# Substitutions in an antibody Fv designed against a Streptomyces ferredoxin

Target, a ferredoxin from Streptomyces: MSSYRVEGDADQCIAAHQCSAVAPALFDHDEYGVVVVRDQEPAEELRESAEYAARICPSQAIRVLSPGS

Starting Fv, numbered sequentially along each chain: VH: QVQLQQSGPGLVKPSQTLSLTCGISGDSVSSSGVLWNWLRQSPSRGLEWLGRTMYHRRWFNDYAVSMKSRITINPDTSRNQFSLQLNSVTPEDTAVYYCARINLDPSKGASYGFDVWGRGTLVTVSS VL: QSVLTQPPSASGTPGQRVTISCSGSSSNSRLPLVNWYQQVPGKPPKLLIYYDDKRPSGVSDRFSGSKSGTSASLAISGLQSEDEADYYCEAYDDSGDPIVFGGGTKLTVL

In silico complex, binder last:
């Protein structure tokens, strides 16, 4: 059971290739270069990769969310 | 073929504002997914990223943590350029200043690094 | 101050292979994607390698990049006199800046 959730905003996404290069287990891109989130509730060992992808995104299209508080 | 033309004064007095402009030919400052950056280089601190502006559905600006209190980068779509203002300069701000582009759009031959640079502008901060 | 550590100098003779290292000092368990730049004196930097090991169009295949753990390397094979330049690595810094450069390595061709 994942303690966090990953969301991608396709309308804000400009860095799908950057995200998929950084965290290929979590992100891919479709034929239009738009981000595809492979796993919205990843294992804990992938949290750092997800947070890294969110921090490097210049359009803030990736969010790492903790359910509740 | 994208080219960047820098302009601005080469001598600035301490406590004043350093102002530089980077003109763009062969691309648009509002091209989606293209990051427009300012950097500087000095013998004592090497190559430093100062900040950037990018348009993608709206404008995004990011500044280096050390520069946030003093820096402004503004795009100007009507002149197809972007500017740097650095307030309250000291002699430690003496450097060669560069503007540079990162293209993140794979349909336009994305670089994912600084693929186009201005020629550099030496700015000396001295009384 | 750079969080990316490079040796201040490197040297080689024409025809040889030289490597230049770039090490992260951040607390990241992963080394970020690394770009490499060449700077000939009096000119702006030039992109050689992006995303660890990829070459832009127009960059000679004598230049290659690699990454292992928290260290990245730029290799220059078939060393030539025009390779004498400064070389910089660039990556994300976990301290909050999206773009940070290493301190640079001055390559001398003997």

All structures and outcomes here were predicted rather than measured, and real binding may differ.

Trial 1. Light-chain D94F, in CDR-L3, left predicted affinity about the same. The aspartate had formed a salt bridge with target R55, whereas the phenylalanine lay against target Y52. An aromatic contact apparently made up for the lost charge pair, and the starting design remained the parent.

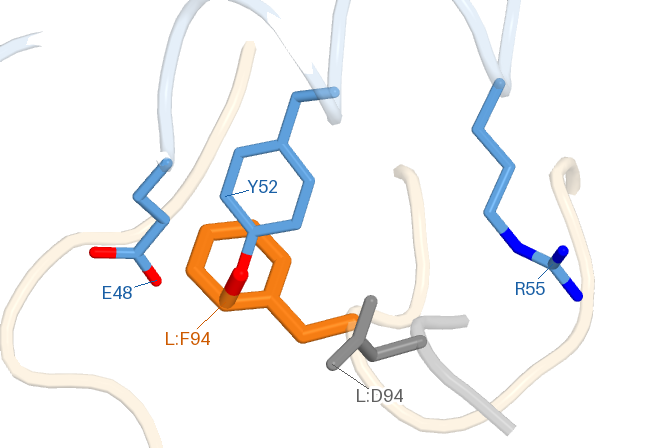
Light-chain D94F near target E48, Y52 and R55, with the old side chain gray, the new one orange and target residues blue. Here and below, any dashes link polar atoms that lie close in one sampled model; the text follows the consensus of the predictions, so the two can differ.

Trial 2. Heavy-chain H56S, in CDR-H2, lowered predicted affinity. The histidine had hydrogen-bonded to the backbone of target Q12 and rested against target Q12 and I14. The variant could not be placed reliably, but serine was probably too short to do both jobs.

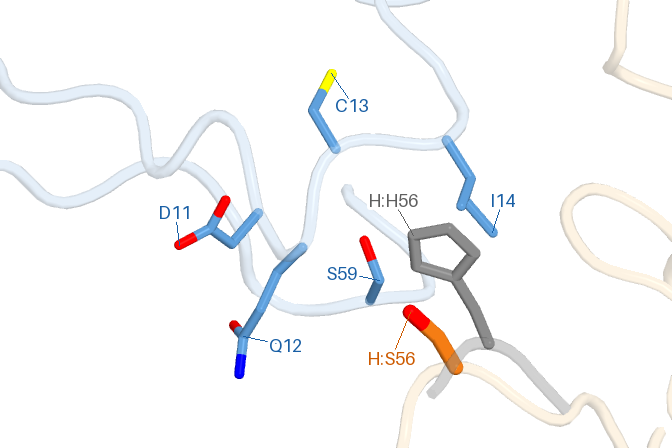
Heavy-chain H56S with target D11, Q12, C13, I14 and S59.

Trial 3. With heavy-chain G33I, in CDR-H1, predicted affinity fell. The glycine had only grazed target I14, and the variant's placement was uncertain. A side chain branched close to the backbone may have suited this loop poorly.

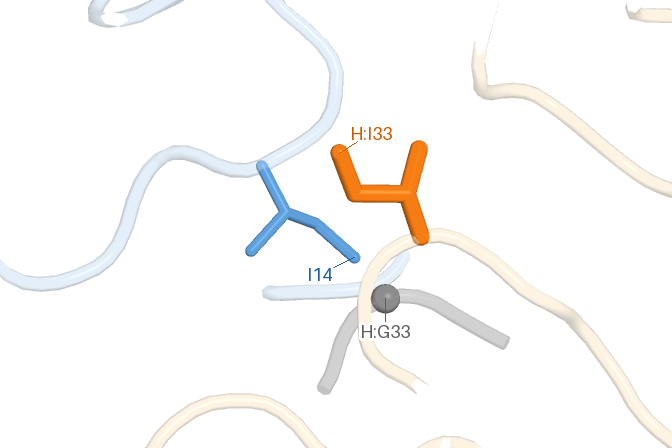
Heavy-chain G33I beside target I14.

Trial 4. Heavy-chain S32W + light-chain Y92D gave lower predicted affinity. The CDR-H1 serine had no consistent target contact, but the CDR-L3 tyrosine had lain against target Y52, R55 and I56 and hydrogen-bonded to R55. No dependable complex emerged. Replacing a ring with a small charged group on this partly nonpolar surface was a plausible cause, though the tryptophan could also have contributed.

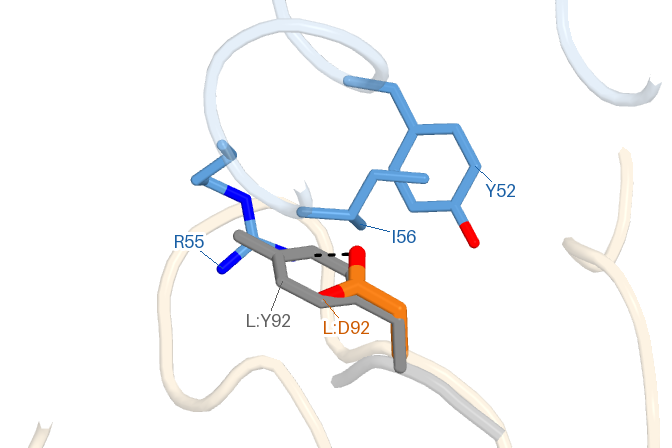
Light-chain Y92D with target Y52, R55 and I56.

Trial 5. Heavy-chain G33R + F60G made little difference to predicted affinity. The arginine lay against target I14, while the glycine gave up the CDR-H2 phenylalanine's contacts with target S59 and Q60. Other contacts shifted: heavy-chain R57 gained a hydrogen bond to target Q12, and heavy-chain L104 left target P58. Gains and losses may have cancelled, and the parent was retained.

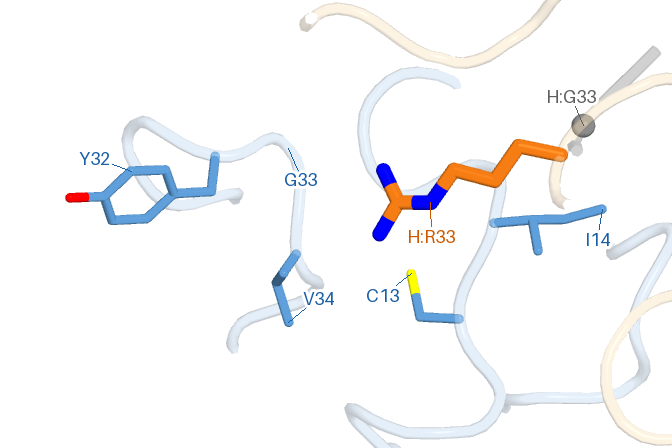
Heavy-chain G33R with target C13, I14, Y32, G33 and V34.

Trial 6. Heavy-chain L35R + light-chain R30I reduced predicted affinity. The CDR-H1 leucine had touched target P58, and the CDR-L1 arginine target Y52. A charge beside the nonpolar proline could have been costly, as could a shorter reach toward the tyrosine, but the poorly defined complex did not distinguish these possibilities.

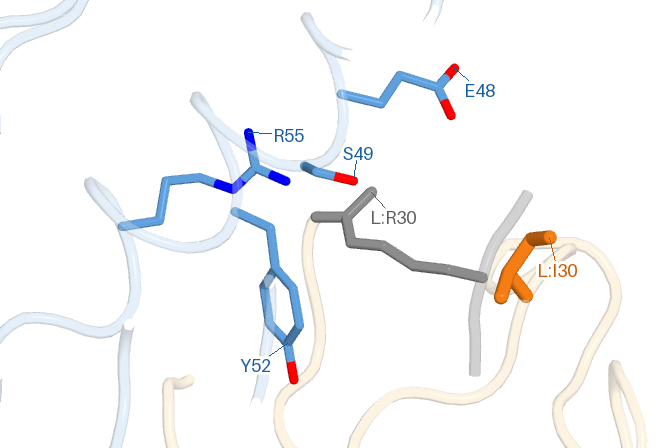
Light-chain R30I, with the variant laid onto the parent's pose, near target E48, S49, Y52 and R55.

Trial 7. Predicted affinity dropped with heavy-chain R52S + L104N. The CDR-H2 arginine had brushed target I56 and P58, and the CDR-H3 leucine had rested on P58. The variant had no trustworthy placement. Both substitutions may have taken cover away from the proline, whose ring suits hydrocarbon neighbors.

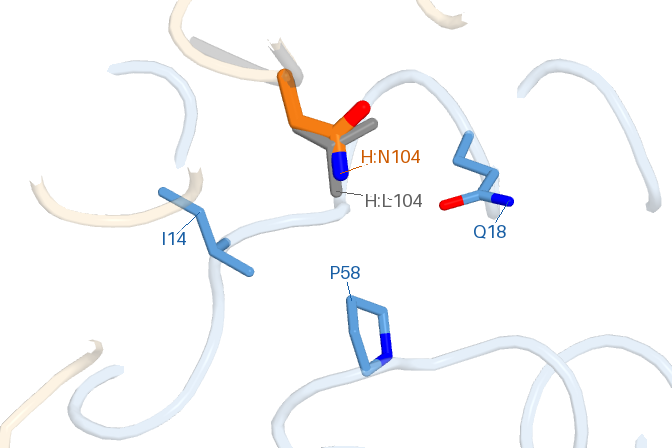
Heavy-chain L104N, with the variant laid onto the parent's pose, near target I14, Q18 and P58.

Trial 8. Heavy-chain L104N + light-chain D94T also lowered predicted affinity. The substitutions removed the leucine beside target P58 and the charge paired with target R55, and the new contacts were unresolved. L104N had now appeared in two unfavorable pairs, suggesting that a polar amide suited the proline poorly, although it was never tested alone.

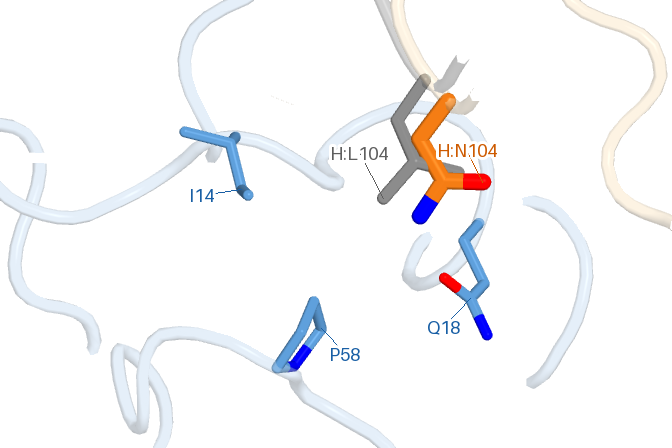
Heavy-chain L104N with target I14, Q18 and P58.

Trial 9. Light-chain P32G + Y92F held predicted affinity roughly level. In CDR-L1, the proline's contact with target Y52 gave way to a glancing approach to target V22 and Y52. The phenylalanine kept target Y52 and I56 but lost R55, and heavy-chain P106 and Y112 left target H17. The tyrosine's hydroxyl thus seemed dispensable in this setting, though the pair was not carried forward.

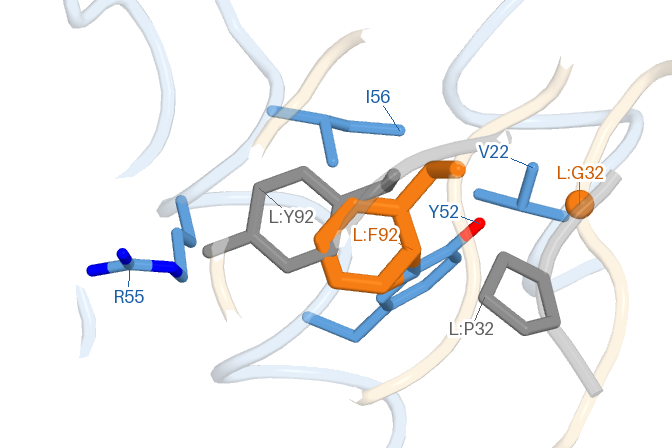
Light-chain P32G + Y92F with target V22, Y52, R55 and I56.

Trial 10. For heavy-chain R57S, in CDR-H2, predicted affinity was lower. The arginine had lain along target D11 and Q12 and hydrogen-bonded to the D11 backbone. Although the variant's position was unclear, serine presumably lacked the reach, as well as a positive charge to complement the aspartate.

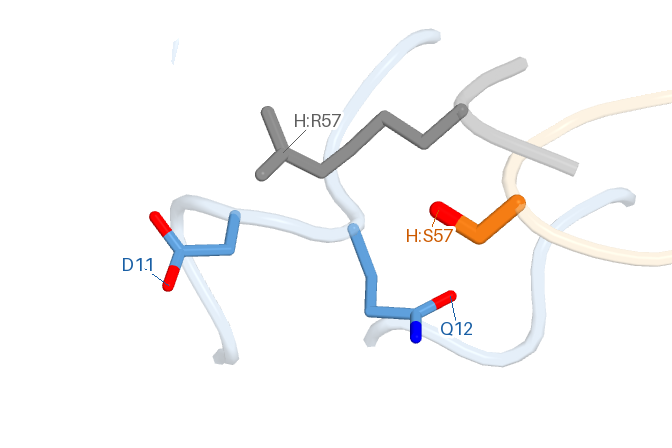
Heavy-chain R57S with target D11 and Q12.

Trial 11. Heavy-chain S32G decreased predicted affinity. The serine had made no lasting target contact and the variant was not convincingly placed, so contacts did not explain the result. Glycine may have made CDR-H1 too flexible.

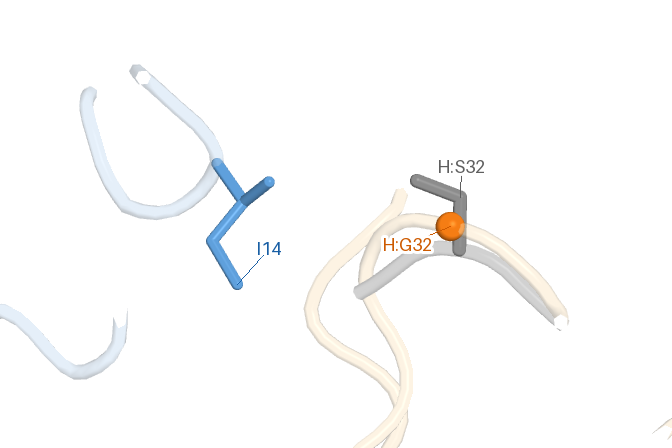
Heavy-chain S32G near target I14.

Trial 12. Heavy-chain F60Y lowered predicted affinity. The phenylalanine had sat against target S59 and Q60, and the tyrosine variant settled into no reliable arrangement. The added hydroxyl may have been hard to accommodate against this target loop.

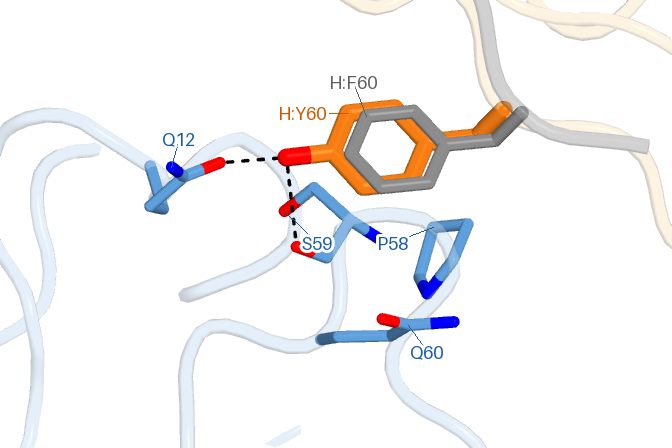
Heavy-chain F60Y with target Q12, P58, S59 and Q60.

Trial 13. Heavy-chain V34F + S107E, in CDR-H1 and CDR-H3, brought predicted affinity down. Neither original residue had consistently touched the target, and the variant's placement was doubtful. Contacts offered no explanation, though added bulk or charge could have disturbed the loops.

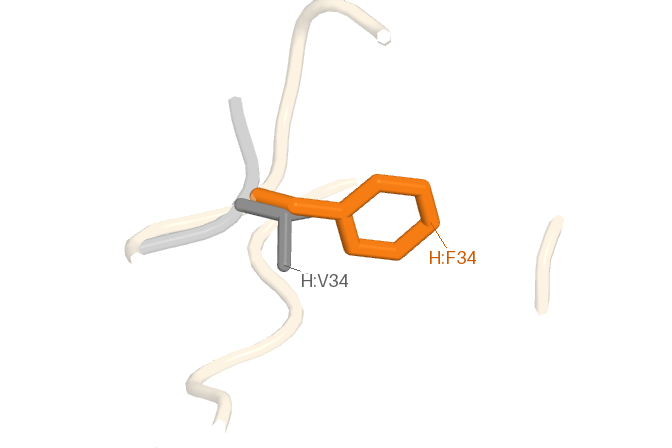
Heavy-chain V34F, with no target residue close enough to be drawn.

Trial 14. Heavy-chain F60L + light-chain P32G left predicted affinity essentially unchanged. Leucine preserved the contacts with target S59 and Q60, suggesting that an aromatic ring was not required. The glycine lost the proline's contact with target Y52, and heavy-chain P106 and Y112 again left target H17. New hydrogen bonds, from heavy-chain H56 to target Q12 and light-chain Y51 to target A16, may have compensated. The starting design remained the parent.

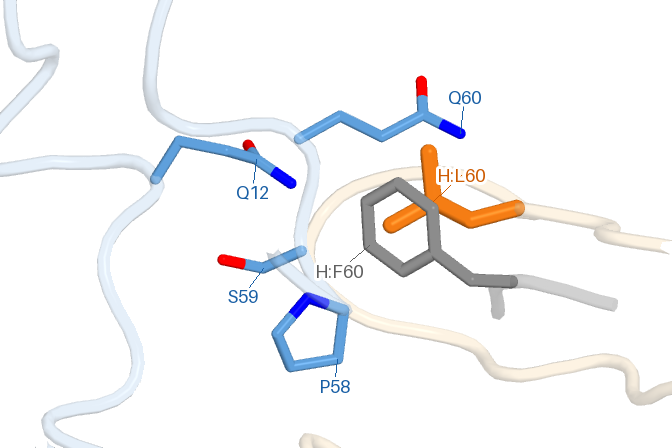
Heavy-chain F60L with target Q12, P58, S59 and Q60.

Trial 15. Light-chain Y92F + D94F raised predicted affinity. F92 lost the tyrosine's hydrogen bond to target R55 but stayed against target Y52, R55 and I56. F94 exchanged the salt bridge for contacts with target E51, Y52 and R55, and its backbone hydrogen-bonded to R55. Together the rings probably covered the helix's nonpolar surface more fully. D94F alone had been neutral and Y92F was never isolated, so the gain was credited to the pair. This variant became the parent.

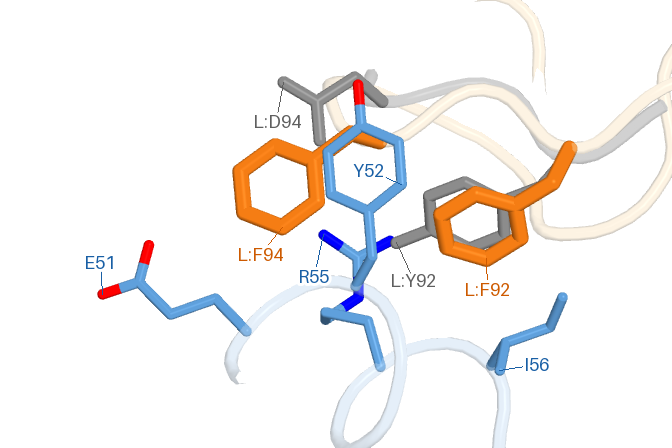
Light-chain Y92F + D94F with target E51, Y52, R55 and I56.

Trial 16. Relative to the new parent, heavy-chain F60K had lower predicted affinity. Lysine replaced the ring beside target S59 and Q60, and no well-defined complex resulted. Since leucine and glycine had been tolerated in pairs while tyrosine was unfavorable, a long side chain with a polar tip seemed the likeliest difficulty.

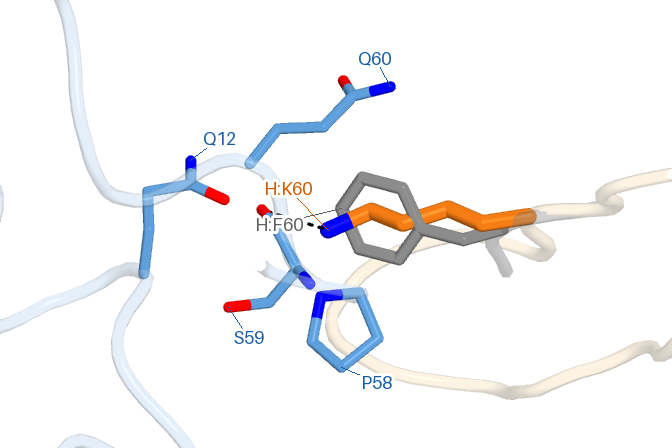
Heavy-chain F60K with target Q12, P58, S59 and Q60.

Trial 17. With light-chain P32V, predicted affinity was much higher. The proline had touched target Y52, whereas the valine lay against target A21 and V22. A compact hydrophobic side chain probably filled this patch as glycine could not. The interface also shifted: heavy-chain R52 gained a hydrogen bond to the target I56 backbone, and heavy-chain H56 and F60 made new contacts with target Q12. Meanwhile, heavy-chain L35, H56 and P106 lost contacts with target P58, D11 and H17, respectively. Some of the gain may therefore have come from repositioning. The substitution was kept.

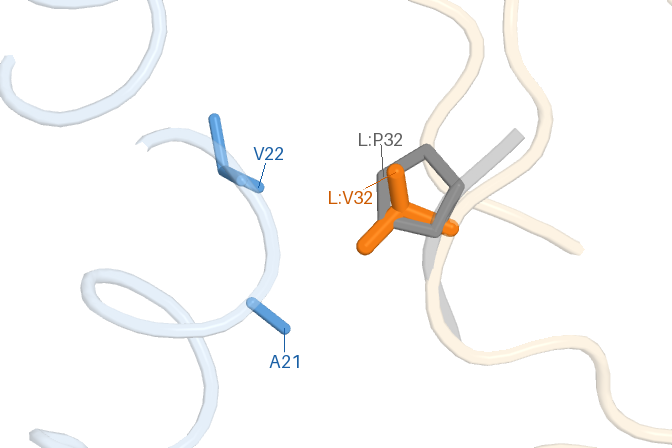
Light-chain P32V, with the old binder laid onto the new pose, beside target A21 and V22.

The best design carried light-chain P32V + Y92F + D94F. Its predicted affinity was much higher than that of the starting design, and its interface was modelled with moderate confidence.

Final sequence: VH: QVQLQQSGPGLVKPSQTLSLTCGISGDSVSSSGVLWNWLRQSPSRGLEWLGRTMYHRRWFNDYAVSMKSRITINPDTSRNQFSLQLNSVTPEDTAVYYCARINLDPSKGASYGFDVWGRGTLVTVSS VL: QSVLTQPPSASGTPGQRVTISCSGSSSNSRLVLVNWYQQVPGKPPKLLIYYDDKRPSGVSDRFSGSKSGTSASLAISGLQSEDEADYYCEAFDFSGDPIVFGGGTKLTVL

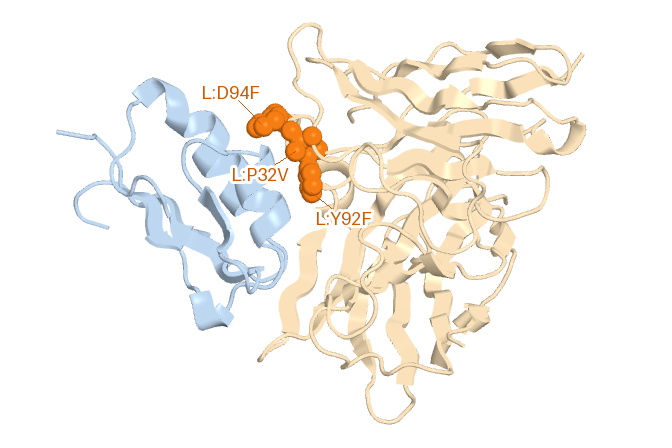
The whole final complex, with the target pale blue, the binder pale orange and side chains that differ from the start as orange spheres.

The predictions favored hydrophobic light-chain residues on the target's helices: valine at 32 against target A21 and V22, and phenylalanines at 92 and 94 around target V22 and Y52, with F92 also reaching I56. Target R55 still had acidic partners in the final model, light-chain D97 and heavy-chain D62. On the heavy chain, the predictions favored keeping H56 and R57 to reach and hydrogen-bond with target Q12 and D11, and a nonpolar residue at 60 beside target S59 and Q60. Paired trials also supported keeping heavy-chain R52 and L104 beside target P58.

The substitutions to avoid, on these predictions, were serine at heavy-chain 56 or 57, tyrosine or lysine at heavy-chain 60, and heavy-chain S32G and G33I. Heavy-chain L104N and light-chain Y92D also looked unfavorable, with the weaker support of having been tried only in pairs.